# A nanobody against a coiled-coil protein from Candidatus Accumulibacter

A phenylalanine near the C-terminus stands out in our target, a coiled coil domain-containing protein from Candidatus Accumulibacter. It lies in a mostly helical site where hydrophobic side chains mix with acids and lysines. The binder is a 125-residue nanobody.

Target sequence: MSLKETKDAYIGKLKLQLDEWSADLDAIEAKARQADVEFKEKYQAKAEELRYQKTLAQGRINALQEAADDAWEELRNGSESIWGTVRQTFADAKAKFANK

Starting nanobody: QVQLVESGGGLVQAGGSLRLSCAASGRTSSIRLMGWFRQAPGKEREFVAAISTISGTTYYADSVKGRFTISRDNAKNTVYLQMNSLKPEDTAVYYCAAGGTGSLFYDDPSLYDYWGQGTQVTVSS

A model of the two together, with the target as the first chain:
């Protein structure tokens, strides 16, 4: 098994996850556009928070792609708390809006 | 820009099965979510099932879980609803729908931008 194959597979999984989160963010932004004035700020605030988290996730993917083969696993290990935070923030948004 | 055409509806006895199809055409690359809604006379349109075109994750209304299966043929931009163990309360017009956002609000019809004309499903006792 080559380090390149393991790295590429890991990054591919992250990119798919980011695509799913980006689509969820777009859904929240669509709800913000539709919402009555009294609820609009709630969706806008959540969209802003998720947009920041998406930016963090994209930046980490970029760093992993640029890492040398002998450094990428340490960078991956140092990134796991960031992925956990991003995942939890999107999961919390999903739970918050599940019964609208 | 996106057209949806349903087929496969009809009359079936309780306990029977039907398979609905929904073919999407036009600018289908923008579609991130496809699903089925149904409306019985005098009732509000209700969510039945959805599938993410990104992840393939499926979602079901509680009333159809275990009986209905949604699936997708990526090559043909076609979504199917296999309906088994049909009951008279499943009688409705079934609408295919598609949207450009993800599945976070999969049961909210306001996030589906495109709708088919509907196909009648009638389940007799």
């Amino acid at each position: 098994m080559s380090l390149k194959e393991t790295k590429d597979a890991y990054i591919g999984k992250l990119k798919l996850q980011l695509d799913e989160w980006s689509a969820d963010l777009d859904a929240i932004e669509a709800k913000a556009r539709q919402a009555d004035v009294e609820f609009k700020e709630k969706y806008q605030a959540k969209a802003e928070e998720l947009r920041y988290q998406k930016t963090l996730a994209q930046g980490r993917i970029n760093a992993l792609q640029e890492a040398a083969d002998d450094a990428w696993e340490e960078l991956r290990n140092g990134s796991e708390s960031i992925w956990g935070t991003v995942r939890q923030t999107f999961a919390d948004a999903k739970a918050k809006f599940a019964n609208k | 820009q996106v057209q949806l055409v349903e087929s496969g509806g009809g009359l079936v006895q309780a306990g029977g099965s039907l398979r609905l199809s929904c073919a999407a055409s036009g600018r289908t690359s923008s579609i991130r979510l496809m699903g089925w809604f149904r409306q019985a006379p005098g009732k509000e349109r209700e969510f039945v099932a959805a599938i993410s075109t990104i992840s393939g994750t499926t979602y079901y209304a509680d009333s159809v879980k275990g009986r209905f299966t949604i699936s997708r043929d990526n090559a043909k931009n076609t979504v199917y609803l296999q309906m088994n163990s049909l009951k008279p309360e499943d009688t409705a017009v079934y609408y295919c729908a598609a949207g450009g956002t993800g599945s976070l609000f999969y049961d909210d019809p306001s996030l589906y931008d495109y709708w088919g004309q509907g196909t009648q499903v009638t389940v007799s006792s």

Every structure and outcome here comes from computational prediction, with no assay behind it. Numbering is sequential along each chain, rather than by an antibody scheme.

Initially, the binder's CDR3 lies across the target helix from Ala23 to Gln34 and reaches toward Lys94 and Phe97, while CDR1 and CDR2 meet that helix between Glu20 and Asp26. Each round makes one mutation in the incumbent, the best nanobody so far.

## Round 1: Y59K

Applied to this binder, Y59K is predicted to be neutral for binding. Tyr59 in CDR2 only grazes the target's Lys94, and lysine finds no lasting partner. Little seems to be at stake here, and the incumbent stays.

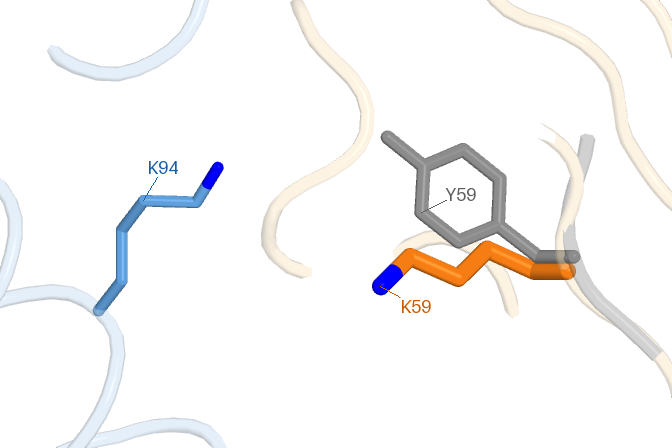
Y59K near the target's Lys94, with the old side chain gray, the new one orange and target residues blue. These views use one predicted model apiece and draw its polar contacts as dashes; the discussion ignores those that don't recur across predictions.

## Round 2: S55P

Following S55P, the nanobody is expected to bind far less tightly. Ser55 in CDR2 merely brushes the target's Glu20, yet the proline variant has no reliable placement. So light a contact cannot explain this, though proline may distort the loop.

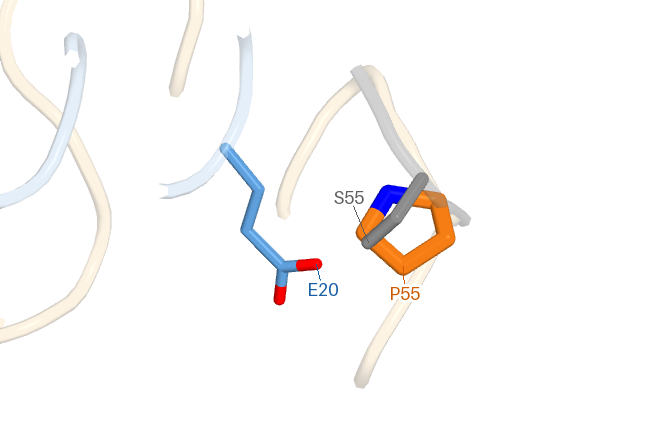
S55P beside the target's Glu20.

## Round 3: T101I

Carrying T101I, the binder is predicted to bind much worse than the incumbent. Thr101 in CDR3 rests against the target's Asp26 and Ala27, and with isoleucine no convincing complex forms. Trading a hydroxyl for hydrocarbon beside an acid may be costly.

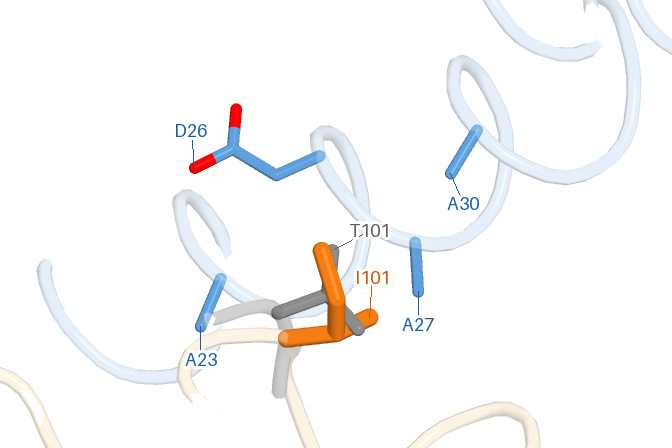
T101I with the target's Ala23, Asp26, Ala27 and Ala30.

## Round 4: F105H

F105H is predicted to be highly detrimental. Phe105 in CDR3 sits among the target's Ala27, Ile28, Lys31 and Phe97, and histidine leaves the docking uncertain. Its smaller, polar ring probably suits this hydrophobic patch poorly.

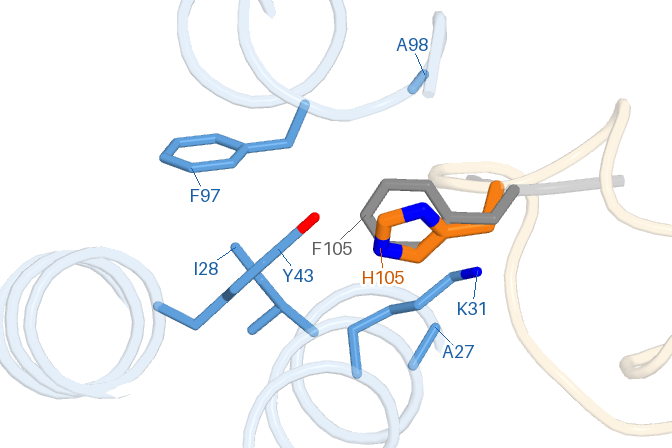
F105H among the target's Ala27, Ile28, Lys31, Tyr43, Phe97 and Ala98.

## Round 5: F105L

After F105L, modelled binding is far weaker. Leucine keeps the position hydrophobic, but the nanobody still fails to settle on the target. Packing against the target's Ile28 and Phe97 seems to need the size and flat face of phenylalanine as well.

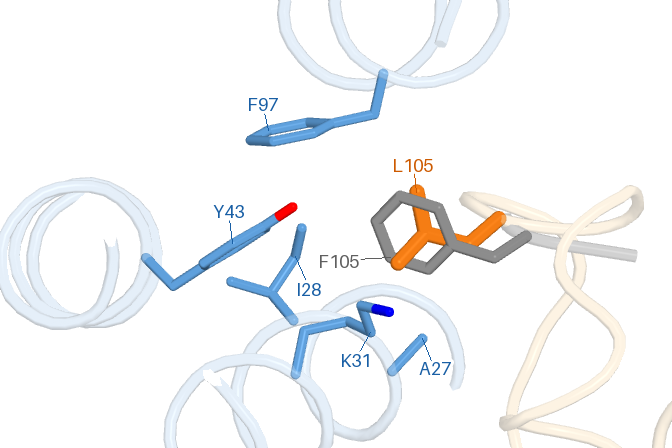
F105L with the target's Ala27, Ile28, Lys31, Tyr43 and Phe97.

## Round 6: S55Y

With S55Y, the binder is expected to fall well short of the incumbent. A glancing contact with the target's Glu20 gives way to an unreliable complex. Tyrosine may crowd the helix, and together with the proline result this suggests the position prefers something small and flexible.

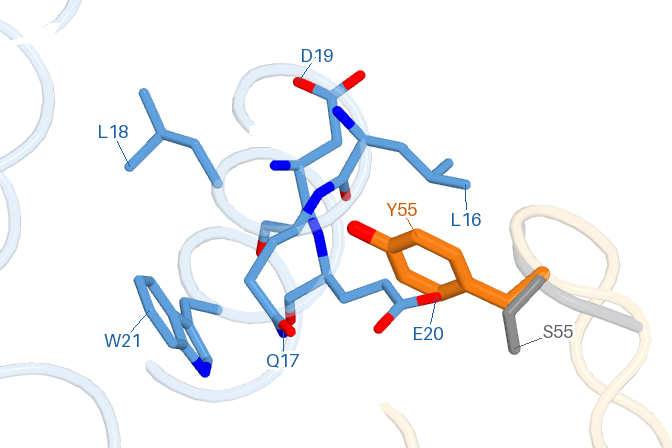
S55Y laid onto the earlier design's pose, beside target residues Leu16 through Trp21.

## Round 7: T101Y

The predicted effect of T101Y is neutral. Tyrosine keeps the threonine's packing on the target's Asp26 and Ala27, extends to Ala30 and hydrogen-bonds to Arg33, all for no net gain. Bulk alone therefore cannot explain the isoleucine result, and both tolerated residues carry a hydroxyl. Thr101 stays.

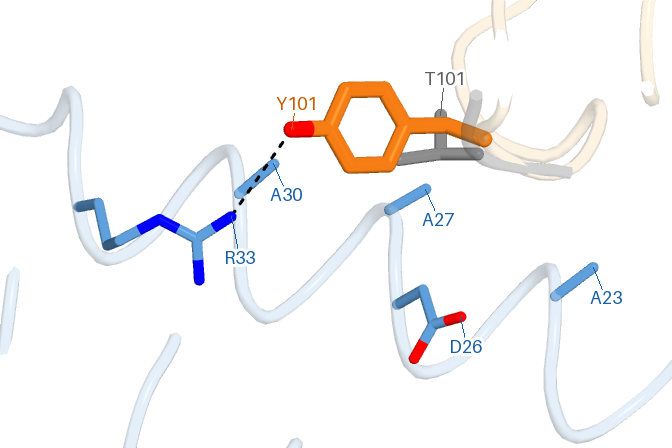
T101Y with the target's Ala23, Asp26, Ala27, Ala30 and Arg33.

## Round 8: L111N

Following L111N, predicted binding drops sharply. Leu111 in CDR3 lies against the target's Ala27 and Lys31, whereas the asparagine variant finds no dependable position. A short amide is probably a poor cover for an alanine methyl and the aliphatic stem of a lysine.

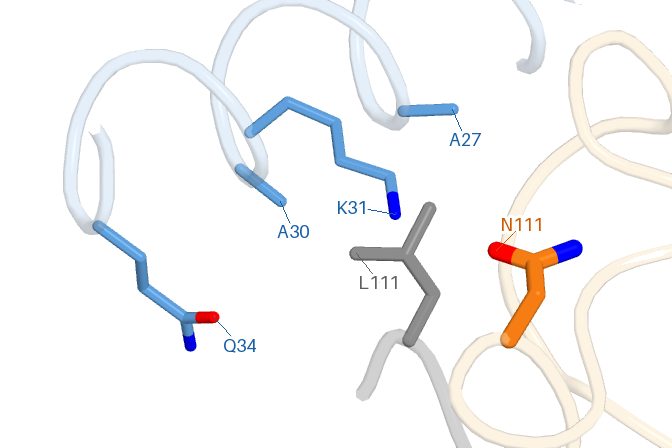
L111N near the target's Ala27, Ala30, Lys31 and Gln34.

## Round 9: L104W

Carrying L104W, the nanobody is predicted to bind better and becomes the incumbent. Leu104 in CDR3 packs against the target's Asp24, Ile28 and Lys94, with a backbone hydrogen bond to Asp24. Tryptophan gives up Ile28 but keeps the other partners, hydrogen-bonds to Asp24 and reaches Leu50, Phe90, Ala93 and Ala98. Its backbone also pairs with that of the target's Asn99.

Elsewhere, the binder's Tyr106 packs on Asn99, its Asp107 hydrogen-bonds to the same residue, and its Arg32 gains a salt bridge to the target's Asp19. The broad indole plausibly fills the space between helices and helps CDR3 engage the C-terminal tail.

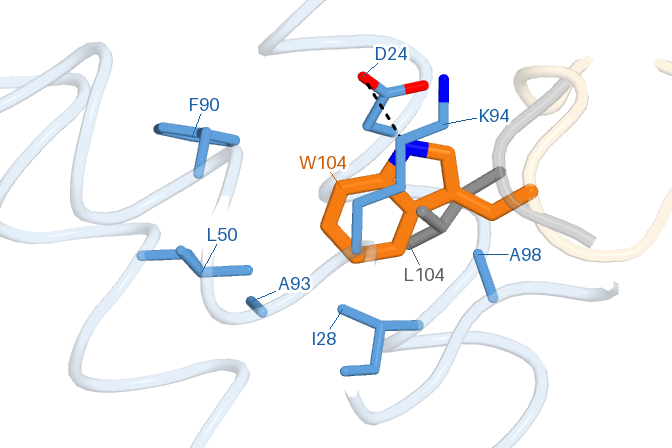
L104W among the target's Asp24, Ile28, Leu50, Phe90, Ala93, Lys94 and Ala98.

## Round 10: F105N

Applied to the Trp104 design, F105N is predicted to be very damaging. No trustworthy complex remains. Small, polar asparagine presumably cannot replace the ring against the target's Ile28 and Phe97, even with tryptophan next door.

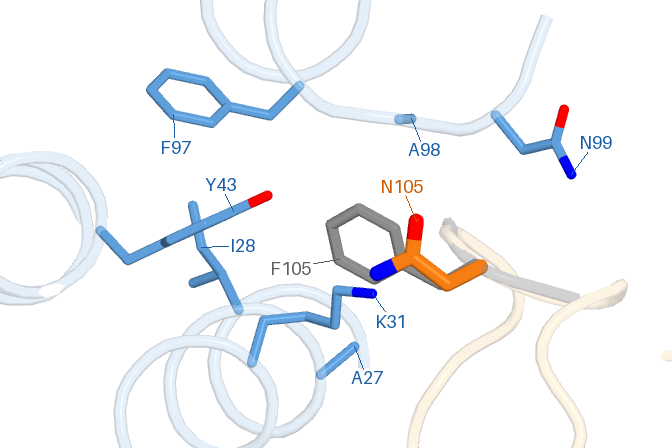
F105N laid onto the earlier design's pose, with the target's Ala27, Ile28, Lys31, Tyr43, Phe97, Ala98 and Asn99.

## Round 11: G102S

Following G102S, the binder is expected to bind more tightly, and the mutation is carried forward alongside L104W. Gly102 in CDR3 offers a backbone hydrogen bond to the target's Ala23. Serine instead packs against Ala23 and Asp24 and hydrogen-bonds to the latter, while the binder's Trp104 picks up the target's Ile28.

There are losses too: the binder's Arg32 gives up its salt bridges to Asp19 and Asp26, and its Ile54 leaves Glu20. A better-seated CDR3 apparently outweighs these peripheral contacts.

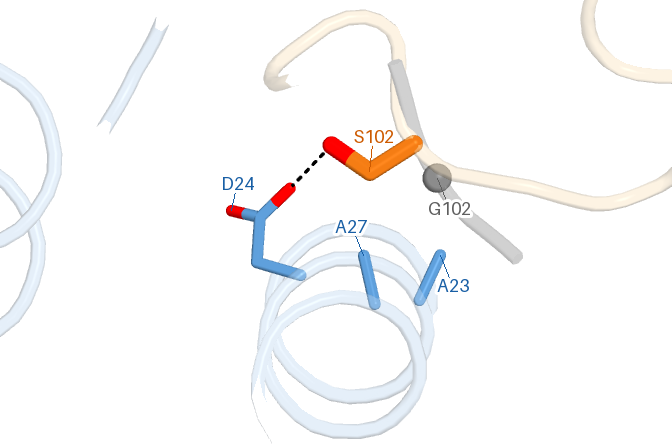
G102S against the target's Ala23, Asp24 and Ala27.

## Round 12: R32Q

With R32Q, the binder is predicted to bind much worse than the incumbent. Arg32 in CDR1 now packs on the target's Glu20 and Ala23, while glutamine only skims Asp19 and Ala23. The binder's Trp104 gains Phe90, but its Asp108 loses a hydrogen bond to Gln34. Even without a salt bridge, arginine's reach and charge probably suit this acidic stretch.

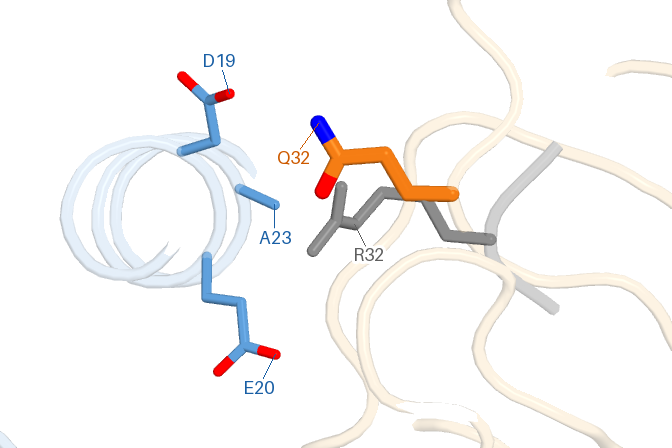
R32Q near the target's Asp19, Glu20 and Ala23.

## Round 13: F105M

F105M is expected to be strongly detrimental. Phenylalanine's packing on the target's Ala27, Ile28, Lys31 and Phe97 again gives way to uncertain docking. Methionine is hydrophobic but flexible, so this result, like the others here, points to a need for a rigid, nonpolar ring.

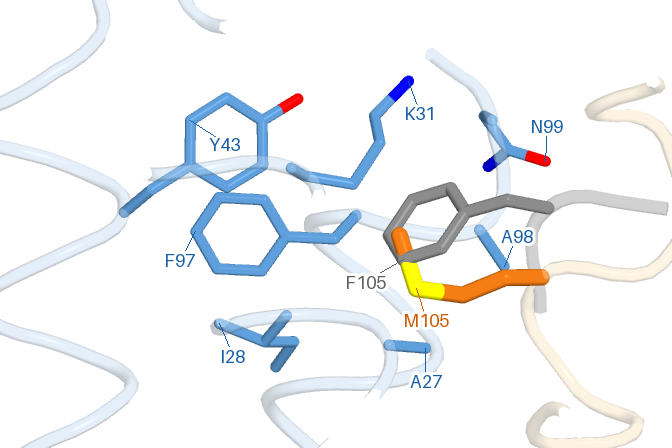
F105M with the target's Ala27, Ile28, Lys31, Tyr43, Phe97, Ala98 and Asn99.

## Round 14: S110T

After S110T, the nanobody is predicted to bind less tightly. Serine and threonine at this CDR3 position both hydrogen-bond to the target's Gln34, so the contacts do not account for the loss.

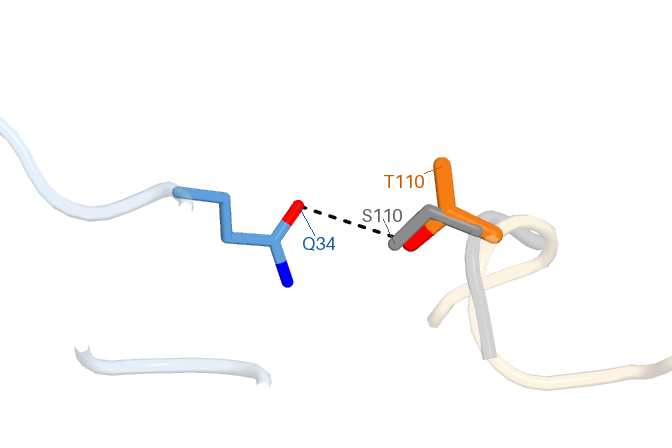
S110T beside the target's Gln34.

## Round 15: W104M

Carrying W104M, the binder fares far worse in prediction. Trp104 spans the target's Asp24, Ile28, Ala93, Lys94 and Ala98, and methionine yields no credible placement. It lacks both the indole's broad surface and its NH donor, and either could matter.

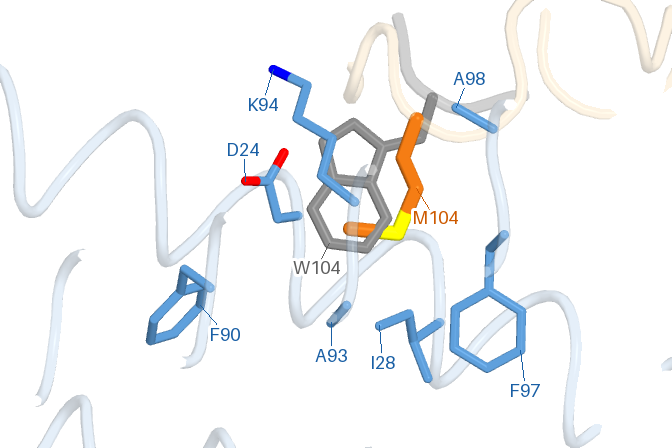
W104M among the target's Asp24, Ile28, Phe90, Ala93, Lys94, Phe97 and Ala98.

## Round 16: D108A

Applied to the incumbent, D108A is predicted to harm binding severely. Asp108 in CDR3 forms a salt bridge with the target's Lys31 and a hydrogen bond with Gln34. Alanine can make neither, which probably explains why the complex becomes unreliable.

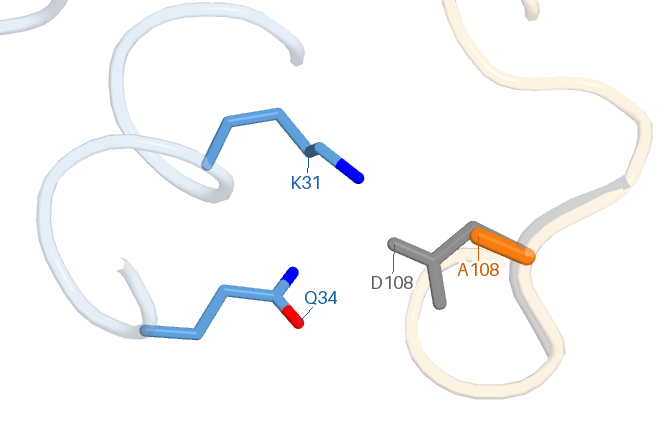
D108A laid onto the earlier design's pose, with the target's Lys31 and Gln34.

## Round 17: W104F

Following W104F, the binder is expected to bind far less tightly. Phenylalanine still packs on the target's Asp24, Ile28, Ala93 and Lys94, and adds Leu50 and Phe97. However, it hydrogen-bonds to Asp24 only through the backbone, loses Ala98 and Asn99, and the nanobody shifts.

The binder's Arg32, Ser52 and Ile54 gain contacts with the target's Asp19, Glu20 and Leu16, respectively. Meanwhile its Ser102 stops packing on Asp24, and its Asp108 and Ser110 lose their hydrogen bonds to Gln34. An aromatic ring alone seems insufficient to hold CDR3 in register.

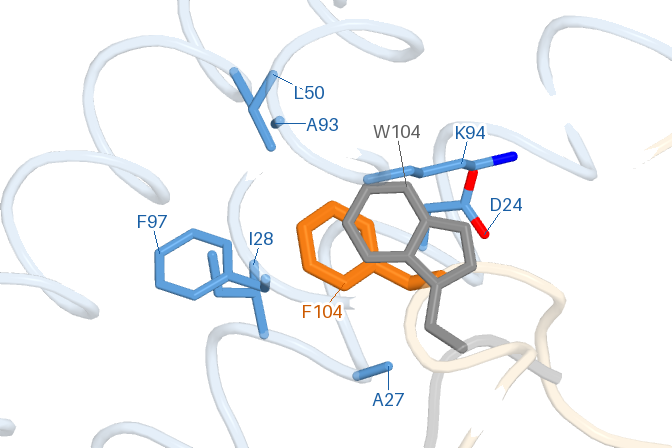
W104F with the target's Asp24, Ala27, Ile28, Leu50, Ala93, Lys94 and Phe97.

## Round 18: S102T

With S102T, predicted binding is much worse than the incumbent's. Ser102 fits against the target's Ala23 and Asp24, but the threonine variant cannot be placed reliably. Since the hydroxyl is retained, the extra methyl may be too much for a spot that accepts glycine and serine.

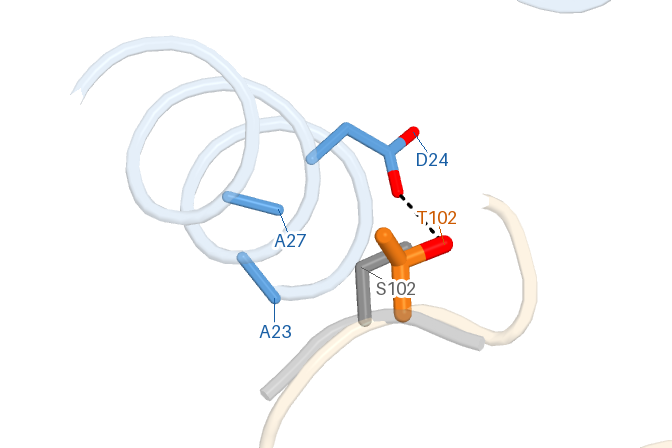
S102T beside the target's Ala23, Asp24 and Ala27.

## The resulting design

The best design carries L104W and G102S. It is predicted to bind far better than the starting nanobody, with moderate confidence in the modelled interface.

Final nanobody: QVQLVESGGGLVQAGGSLRLSCAASGRTSSIRLMGWFRQAPGKEREFVAAISTISGTTYYADSVKGRFTISRDNAKNTVYLQMNSLKPEDTAVYYCAAGGTSSWFYDDPSLYDYWGQGTQVTVSS

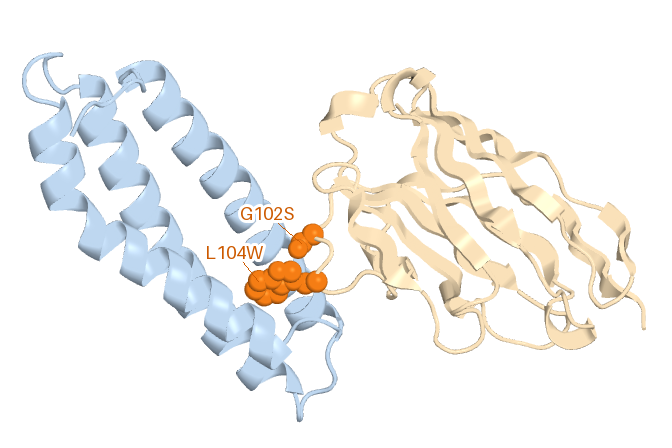
The final complex, with the target pale blue, the binder pale orange and the side chains that differ from the start as orange spheres.

## What this target wants

The predictions favor an interface carried by CDR3, with two distinct aromatics at its center. Tryptophan at binder position 104 links the target's Asp24 and Ile28 to its C-terminal region, and phenylalanine at 105 covers Ile28 and Phe97. Every smaller residue tried at either position does worse.

Around them, the predictions favor a small hydroxyl at 102 for the target's Asp24, an acid at 108 for Lys31 and Gln34, serine at 110 for Gln34, and arginine at 32 by the acidic stretch. The binder's Tyr106 and Asp107 engage the target's Asn99, but neither is tested by mutation.

Binder position 59 tolerates lysine and 101 tolerates tyrosine, without predicted benefit. The models argue against proline or tyrosine at 55, isoleucine at 101, asparagine in place of Leu111, and even the added methyl of threonine at 102 or 110.